Engineer: A tyrosine on a loop of Immunity protein 48 meets our antibody Fv with both its ring and its backbone. The target sequence is MEVSEYFQAANYISDEIFRASKTDTSKMNEQEKQIMGAFCFGALNGYSLENRISTVQIQSAMIAILVQKLQYDPSVAAQFFDFLVKCAEKDYHPTMNVIIHRGVEGYYQLEDSNKLRENISYIHKMVKKYNK

The starting heavy chain (HC) and light chain (LC) are VH: EVQLQESGPSLVKPSQTLSLTCSVTGDSVTSDFWSWIRKFPGNKLEYMGYIDYRGSASYHPSLKSRISITRDTSKNQYYLQLNSVTTEDTATYYCASLSLDVWGAGTTVTVSS VL: DIVLTQSPATLSVTPGDSVSLSCRASQSIIINLHWYQQKSHESPRLLIKYASELESGIPSRFSGSGSGTDFTLSINSVETEDFGMYFCQQDYDILGTFGGGTKLEIK

Co-folded model of the target and the binder:
């Protein structure tokens, strides 16, 4: 898959996810950013199940999302990507693993904004926030 | 206001099962991640595990073979069971919600013959 | 396993002094590091989340910094109510490890 094509797909996927959550990314706290980053990572892995994209392409697209949309410093974004890869393994971080798997489902919900919104809302309800 | 209160025995004999109850008021036991944490003599803290919103439990690997965390939604309580205790399990046990930063007062359990 | 090493083990100070407490992780935990205070006969209290986010209701004399493996809790002008134990805790894996603690005591 060409570089511009998978970046365009990643931008579309992440934009639909953030739009469904109705959350201003400039006002997210760190917990919210990690939840949404994990969900986006899951959705990109869902995309990769239907498209031939490499792990390097997923990494590049995910780091771009973290830096450009979630305002991470690039070195922190790279470390957070490595963390997300670890969390994809069962039992490393069970809470983050659930969020990633919900993100895979989210990819298949992109054309059903009600289901996508319900999925994201469920994740936020399931994972308590410090600012409650 | 969310409040947590531990209850259970203060003395348990080696090889027995330690059973503790956490009573939750001001929130539903189904609406958060509820943890058990213990403090050993010498002020070391150990995160033992939690039970999540769905009732699924996750445990520290060093305890996984002998720990169980469960809940009773009708009583709004969650529970710790720790099997085959030794004197090294002597500690103050806390129930807590780390996301809300709400802790019980703690209950001191001594394991002794 | 992720090990959190806190130093010093004990810090003796006079009220009004400014101090820094160290927490070092055995591997990068990015910024998934939280700081707790525990006073004698009390339950722990969250001070700082995600390395630097001050918890609501915590005095501004407390601050946190660091990322990766090296983290610092700073107290600017220690007050008498600040004496007690300080713990760091990682939220990077299932272990949820606490550090060994630093005791802040009056000189």

Analyst: That is target Tyr92, numbering sequentially along each chain. Every structure and outcome here comes from a computational model, untested by experiment.

Engineer: Should HC leucine 98 to asparagine be avoided?

Analyst: No, it boosts predicted binding and joins the parent sequence, the best design so far. In CDR-H3, leucine has no steady contact, and asparagine only grazes target Thr95. However, HC Asp27, Asp32 and Ser97 gain contacts with target Tyr130, so the benefit may be indirect.

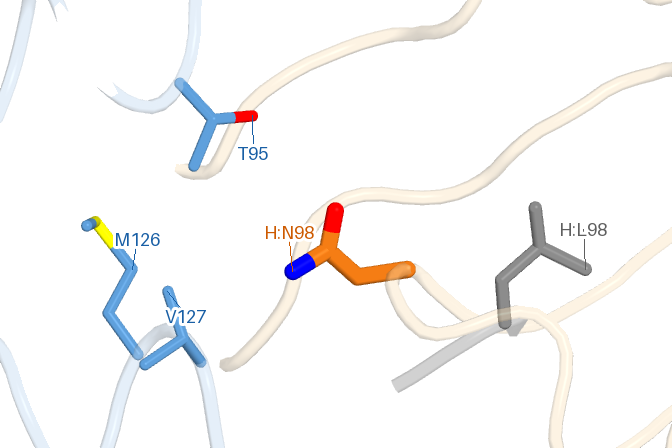
HC leucine 98 (gray, overlaid on the new pose) to asparagine (orange), with target Thr95, Met126 and Val127 (blue). Each close-up shows one of several predicted models, with close polar atoms joined by dashes; only those that persist from model to model count as bonds in the text.

Engineer: What is the net effect of HC tyrosine 50 to asparagine with LC isoleucine 31 to glutamate?

Analyst: A large predicted loss. In the parent, these residues rest against target Pro94 and Glu30, respectively. The variant cannot be placed reliably. Lost ring packing or repulsion between glutamates could be responsible, but neither change is isolated.

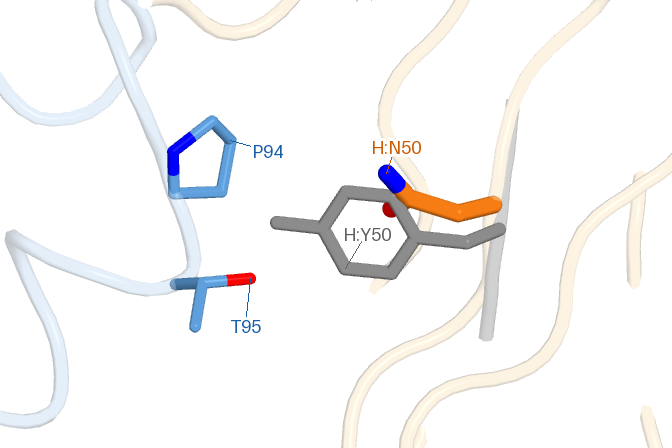
HC tyrosine 50 to asparagine, overlaid on the earlier pose, with target Pro94 and Thr95.

Engineer: What consequence does LC isoleucine 31 to phenylalanine have?

Analyst: Modelled binding becomes stronger, and the change is kept. This CDR-L1 residue still touches target Glu30 and now reaches Tyr72 and Val76. The larger ring probably covers a hydrophobic patch that isoleucine misses.

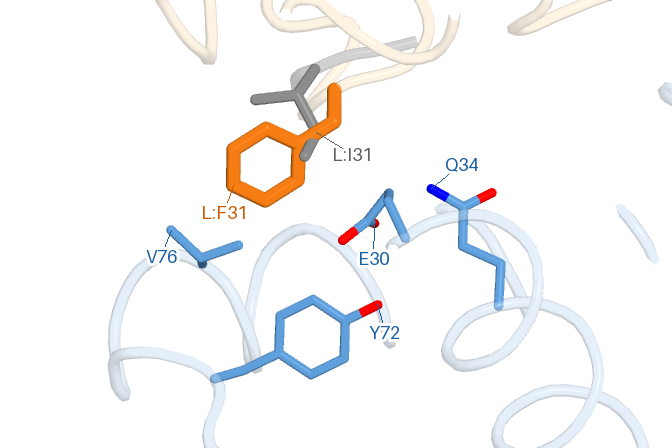
LC isoleucine 31 to phenylalanine, with target Glu30, Tyr72 and Val76.

Engineer: Should LC aspartate 93 to methionine be avoided?

Analyst: Yes, predicted binding drops sharply. Either side chain at this CDR-L3 position lies against target Tyr92. LC Ile94 gains packing there too, but LC Tyr92 loses its hydrogen bond to target Lys86. Aspartate may help position its neighbor.

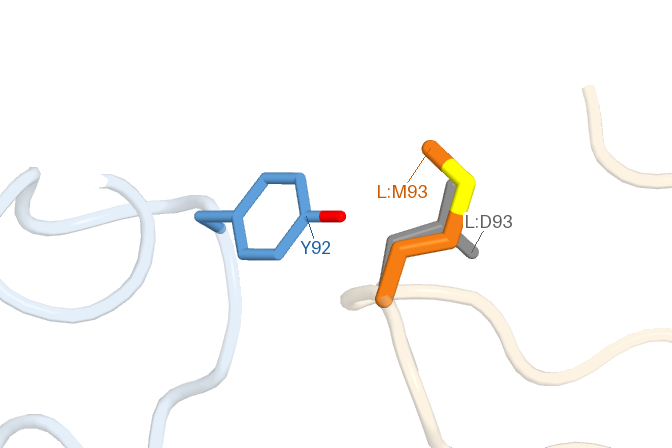
LC aspartate 93 to methionine, with target Tyr92.

Engineer: What is the net effect of LC aspartate 93 to alanine?

Analyst: A large computed loss. Alanine only brushes target Tyr92. LC Ile94 again gains packing, but the bond to target Lys86 disappears, LC Ile30 leaves target Phe83, and HC Asp27 leaves target Lys129. Since a small replacement also suffers, bulk alone seems an unlikely explanation.

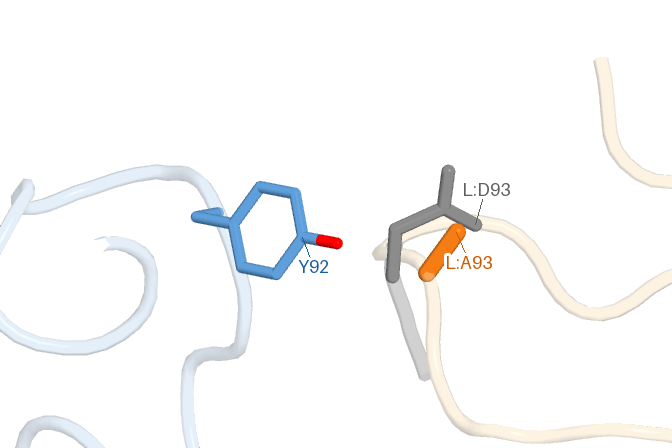
LC aspartate 93 to alanine, with target Tyr92.

Engineer: What does LC aspartate 93 to isoleucine do to binding?

Analyst: It is predicted to become far weaker. There is no dependable structure to compare with aspartate's contact on target Tyr92. Long, small and branched nonpolar replacements all fare badly, suggesting that the loop needs aspartate's charge or polarity.

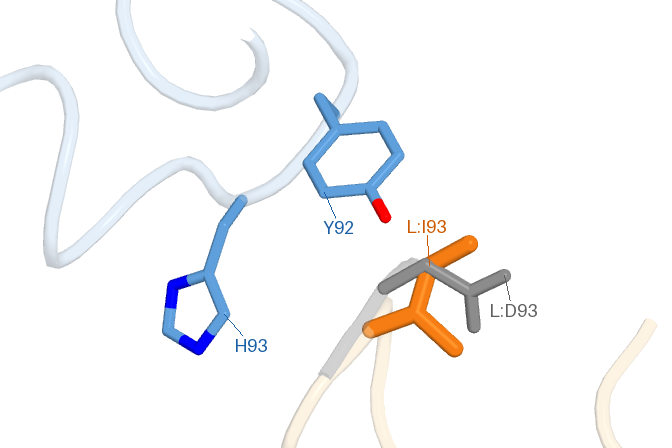
LC aspartate 93 to isoleucine, with target Tyr92 and His93.

Engineer: Should we avoid LC tyrosine 50 to histidine?

Analyst: Yes, expected binding drops. This CDR-L2 tyrosine spans target Glu30, Gln31 and Gln34. Histidine misses Gln34, plausibly because its smaller ring covers less of the helix. HC Asp27 also loses its packing against target Lys129.

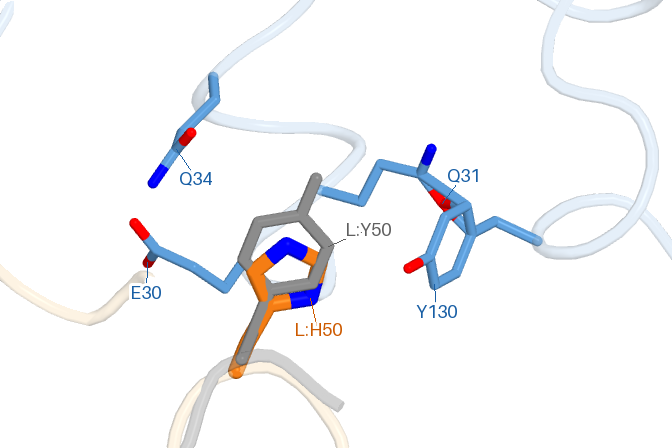
LC tyrosine 50 to histidine, with target Glu30, Gln31 and Gln34.

Engineer: What is the net effect of LC phenylalanine 31 to tyrosine plus LC tyrosine 50 to glycine?

Analyst: A large loss in modelled binding. LC Tyr31 keeps target Glu30 and Val76 but loses Tyr72, while glycine gives up both glutamines and scarcely reaches Glu30. LC Glu53 trades its contacts with target Glu30 for a hydrogen bond to Asn29. Removing a whole ring is probably costly, though the added hydroxyl may also contribute.

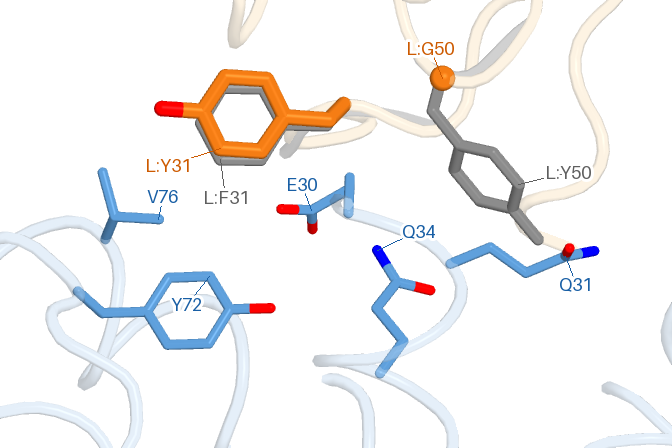
LC phenylalanine 31 to tyrosine and tyrosine 50 to glycine, with target Glu30, Gln31, Gln34, Tyr72 and Val76.

Engineer: What follows from combining LC tyrosine 50 to histidine with LC tyrosine 92 to phenylalanine?

Analyst: Predicted binding becomes much weaker. Histidine again misses target Gln34. LC Phe92 keeps target Phe83 but loses target Tyr92 and lacks the hydroxyl to bond with Lys86. Packing by HC Val2, LC Ile30 and LC Glu53 also diminishes. Histidine alone costs less, so that hydroxyl probably matters.

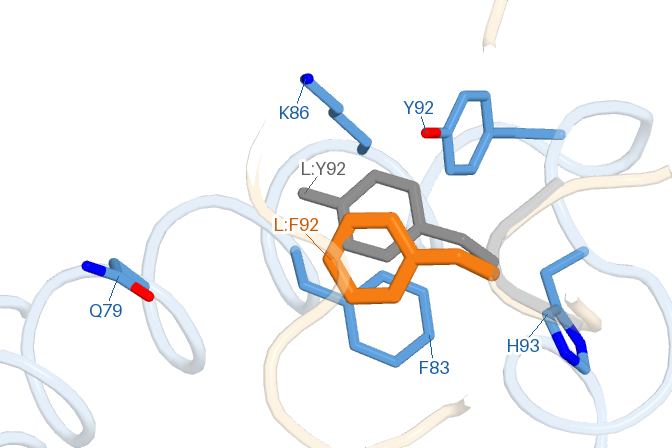
LC tyrosine 92 to phenylalanine, with target Phe83, Lys86 and Tyr92.

Engineer: Should HC aspartate 32 to proline be avoided?

Analyst: Not necessarily; it is about neutral in the prediction, and the parent sequence stays. This CDR-H1 aspartate touches and hydrogen-bonds to target Tyr130, whereas proline leans on target Met126. The exchange may roughly balance.

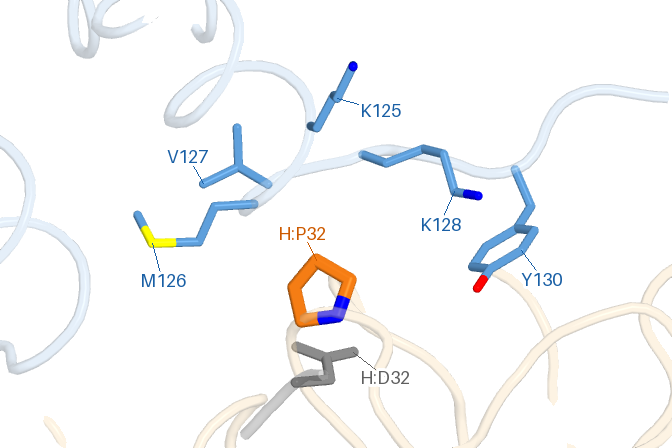
HC aspartate 32 to proline, with target Met126 and Tyr130.

Engineer: What is the net effect of HC serine 31 to aspartate with HC aspartate 32 to glycine?

Analyst: A predicted gain, and both enter the parent sequence. The old hydrogen bonds to target Lys129 and Tyr130 go, as does HC Asp27's packing against Lys129. HC Asp31 now rests on target Met126, while glycine only skims Met126 and Lys129. HC Phe33 gains target Val127, and HC Tyr50 forms hydrogen bonds to target Thr95. The loop may settle more favorably, but neither change can be credited alone.

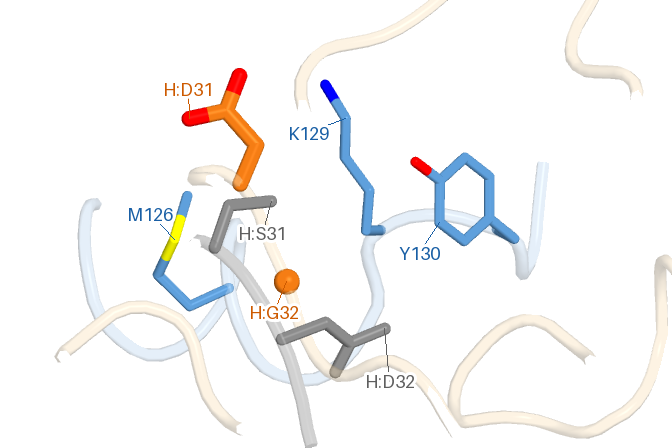
HC serine 31 to aspartate and aspartate 32 to glycine, with target Met126, Lys129 and Tyr130.

Engineer: What consequence does HC serine 58 to leucine have?

Analyst: Computed binding weakens. Either residue touches target Pro94 from CDR-H2, but with leucine, HC Tyr50 loses its bond to the backbone of target Thr95. HC Asp31 and Phe33 also lose target Met126 and Val127, respectively. The extra bulk may nudge the heavy chain away.

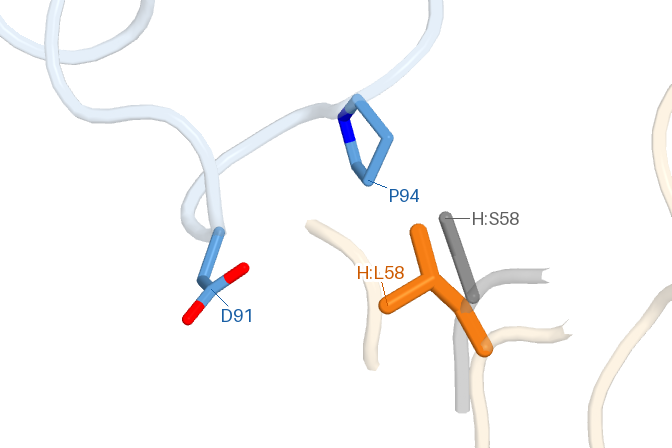
HC serine 58 to leucine, with target Asp91 and Pro94.

Engineer: Should HC aspartate 31 to glutamate be avoided?

Analyst: Not necessarily; predicted binding is about the same, so aspartate stays. The longer glutamate keeps target Met126 and adds salt bridges to Lys125 and Lys129, while LC Lys49 gains a hydrogen bond to target Asn131. These contacts don't explain the lack of gain, though exposed salt bridges often contribute little.

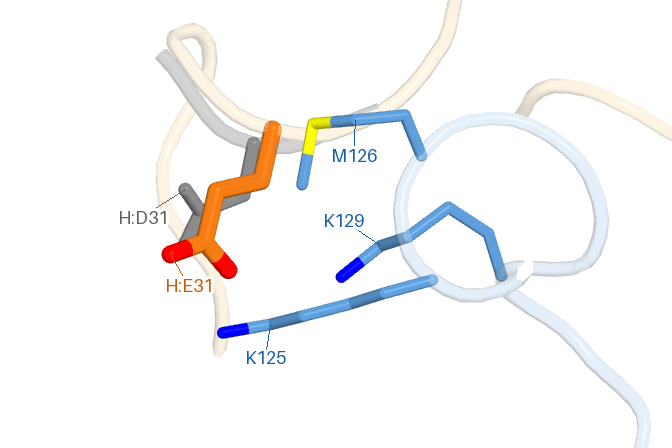
HC aspartate 31 to glutamate, with target Lys125, Met126 and Lys129.

Engineer: What is the net effect of HC tyrosine 53 to leucine?

Analyst: A loss in expected binding. This CDR-H2 tyrosine covers target Val98, Tyr122 and Met126, and leucine misses Val98. HC Asp31, HC Phe33 and LC Glu53 lose some packing too. The ring seems better able to bridge these target helices.

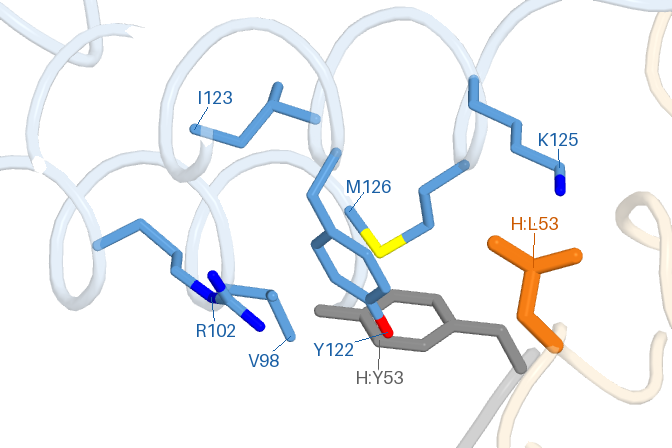
HC tyrosine 53 to leucine, with target Val98, Tyr122 and Met126.

Engineer: Which design comes out best overall?

Analyst: The one carrying HC Asp31, Gly32 and Asn98 with LC Phe31, predicted to bind far better than the start. Its sequence is VH: EVQLQESGPSLVKPSQTLSLTCSVTGDSVTDGFWSWIRKFPGNKLEYMGYIDYRGSASYHPSLKSRISITRDTSKNQYYLQLNSVTTEDTATYYCASNSLDVWGAGTTVTVSS VL: DIVLTQSPATLSVTPGDSVSLSCRASQSIIFNLHWYQQKSHESPRLLIKYASELESGIPSRFSGSGSGTDFTLSINSVETEDFGMYFCQQDYDILGTFGGGTKLEIK

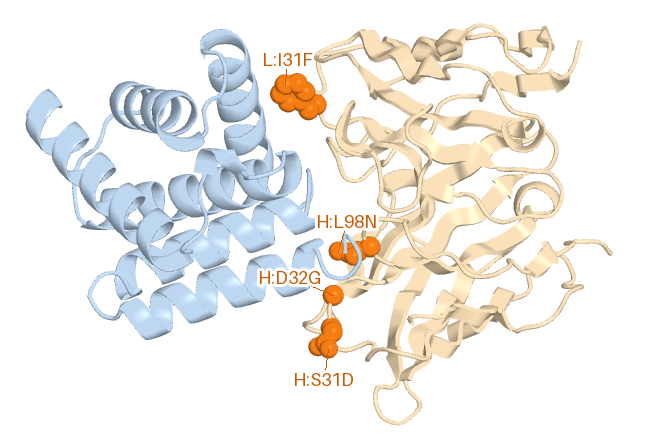
The final complex, with the target pale blue, the binder pale orange and side chains that differ from the start as orange spheres.

Engineer: What does this target want from a binder?

Analyst: The predictions favor aromatic rings against its helices: LC Phe31 on target Tyr72 and Val76, LC Tyr50 on target Glu30 and Gln31, and HC Phe33 and Tyr53 around target Met126.

Near the target's Tyr92 loop, they favor specific polar groups. LC Tyr92 bonds to target Lys86, LC Asp91 to target His93 and HC Tyr50 to target Thr95, with aspartate retained at LC position 93. They also favor HC Asn98, which ends up bonded to the backbone of target Val127, and either acidic residue at HC position 31 beside Gly32.

They argue against shrinking LC Tyr50 or HC Tyr53, replacing LC Asp93 with a nonpolar residue, enlarging HC Ser58 to leucine and, less certainly, removing the hydroxyl of LC Tyr92.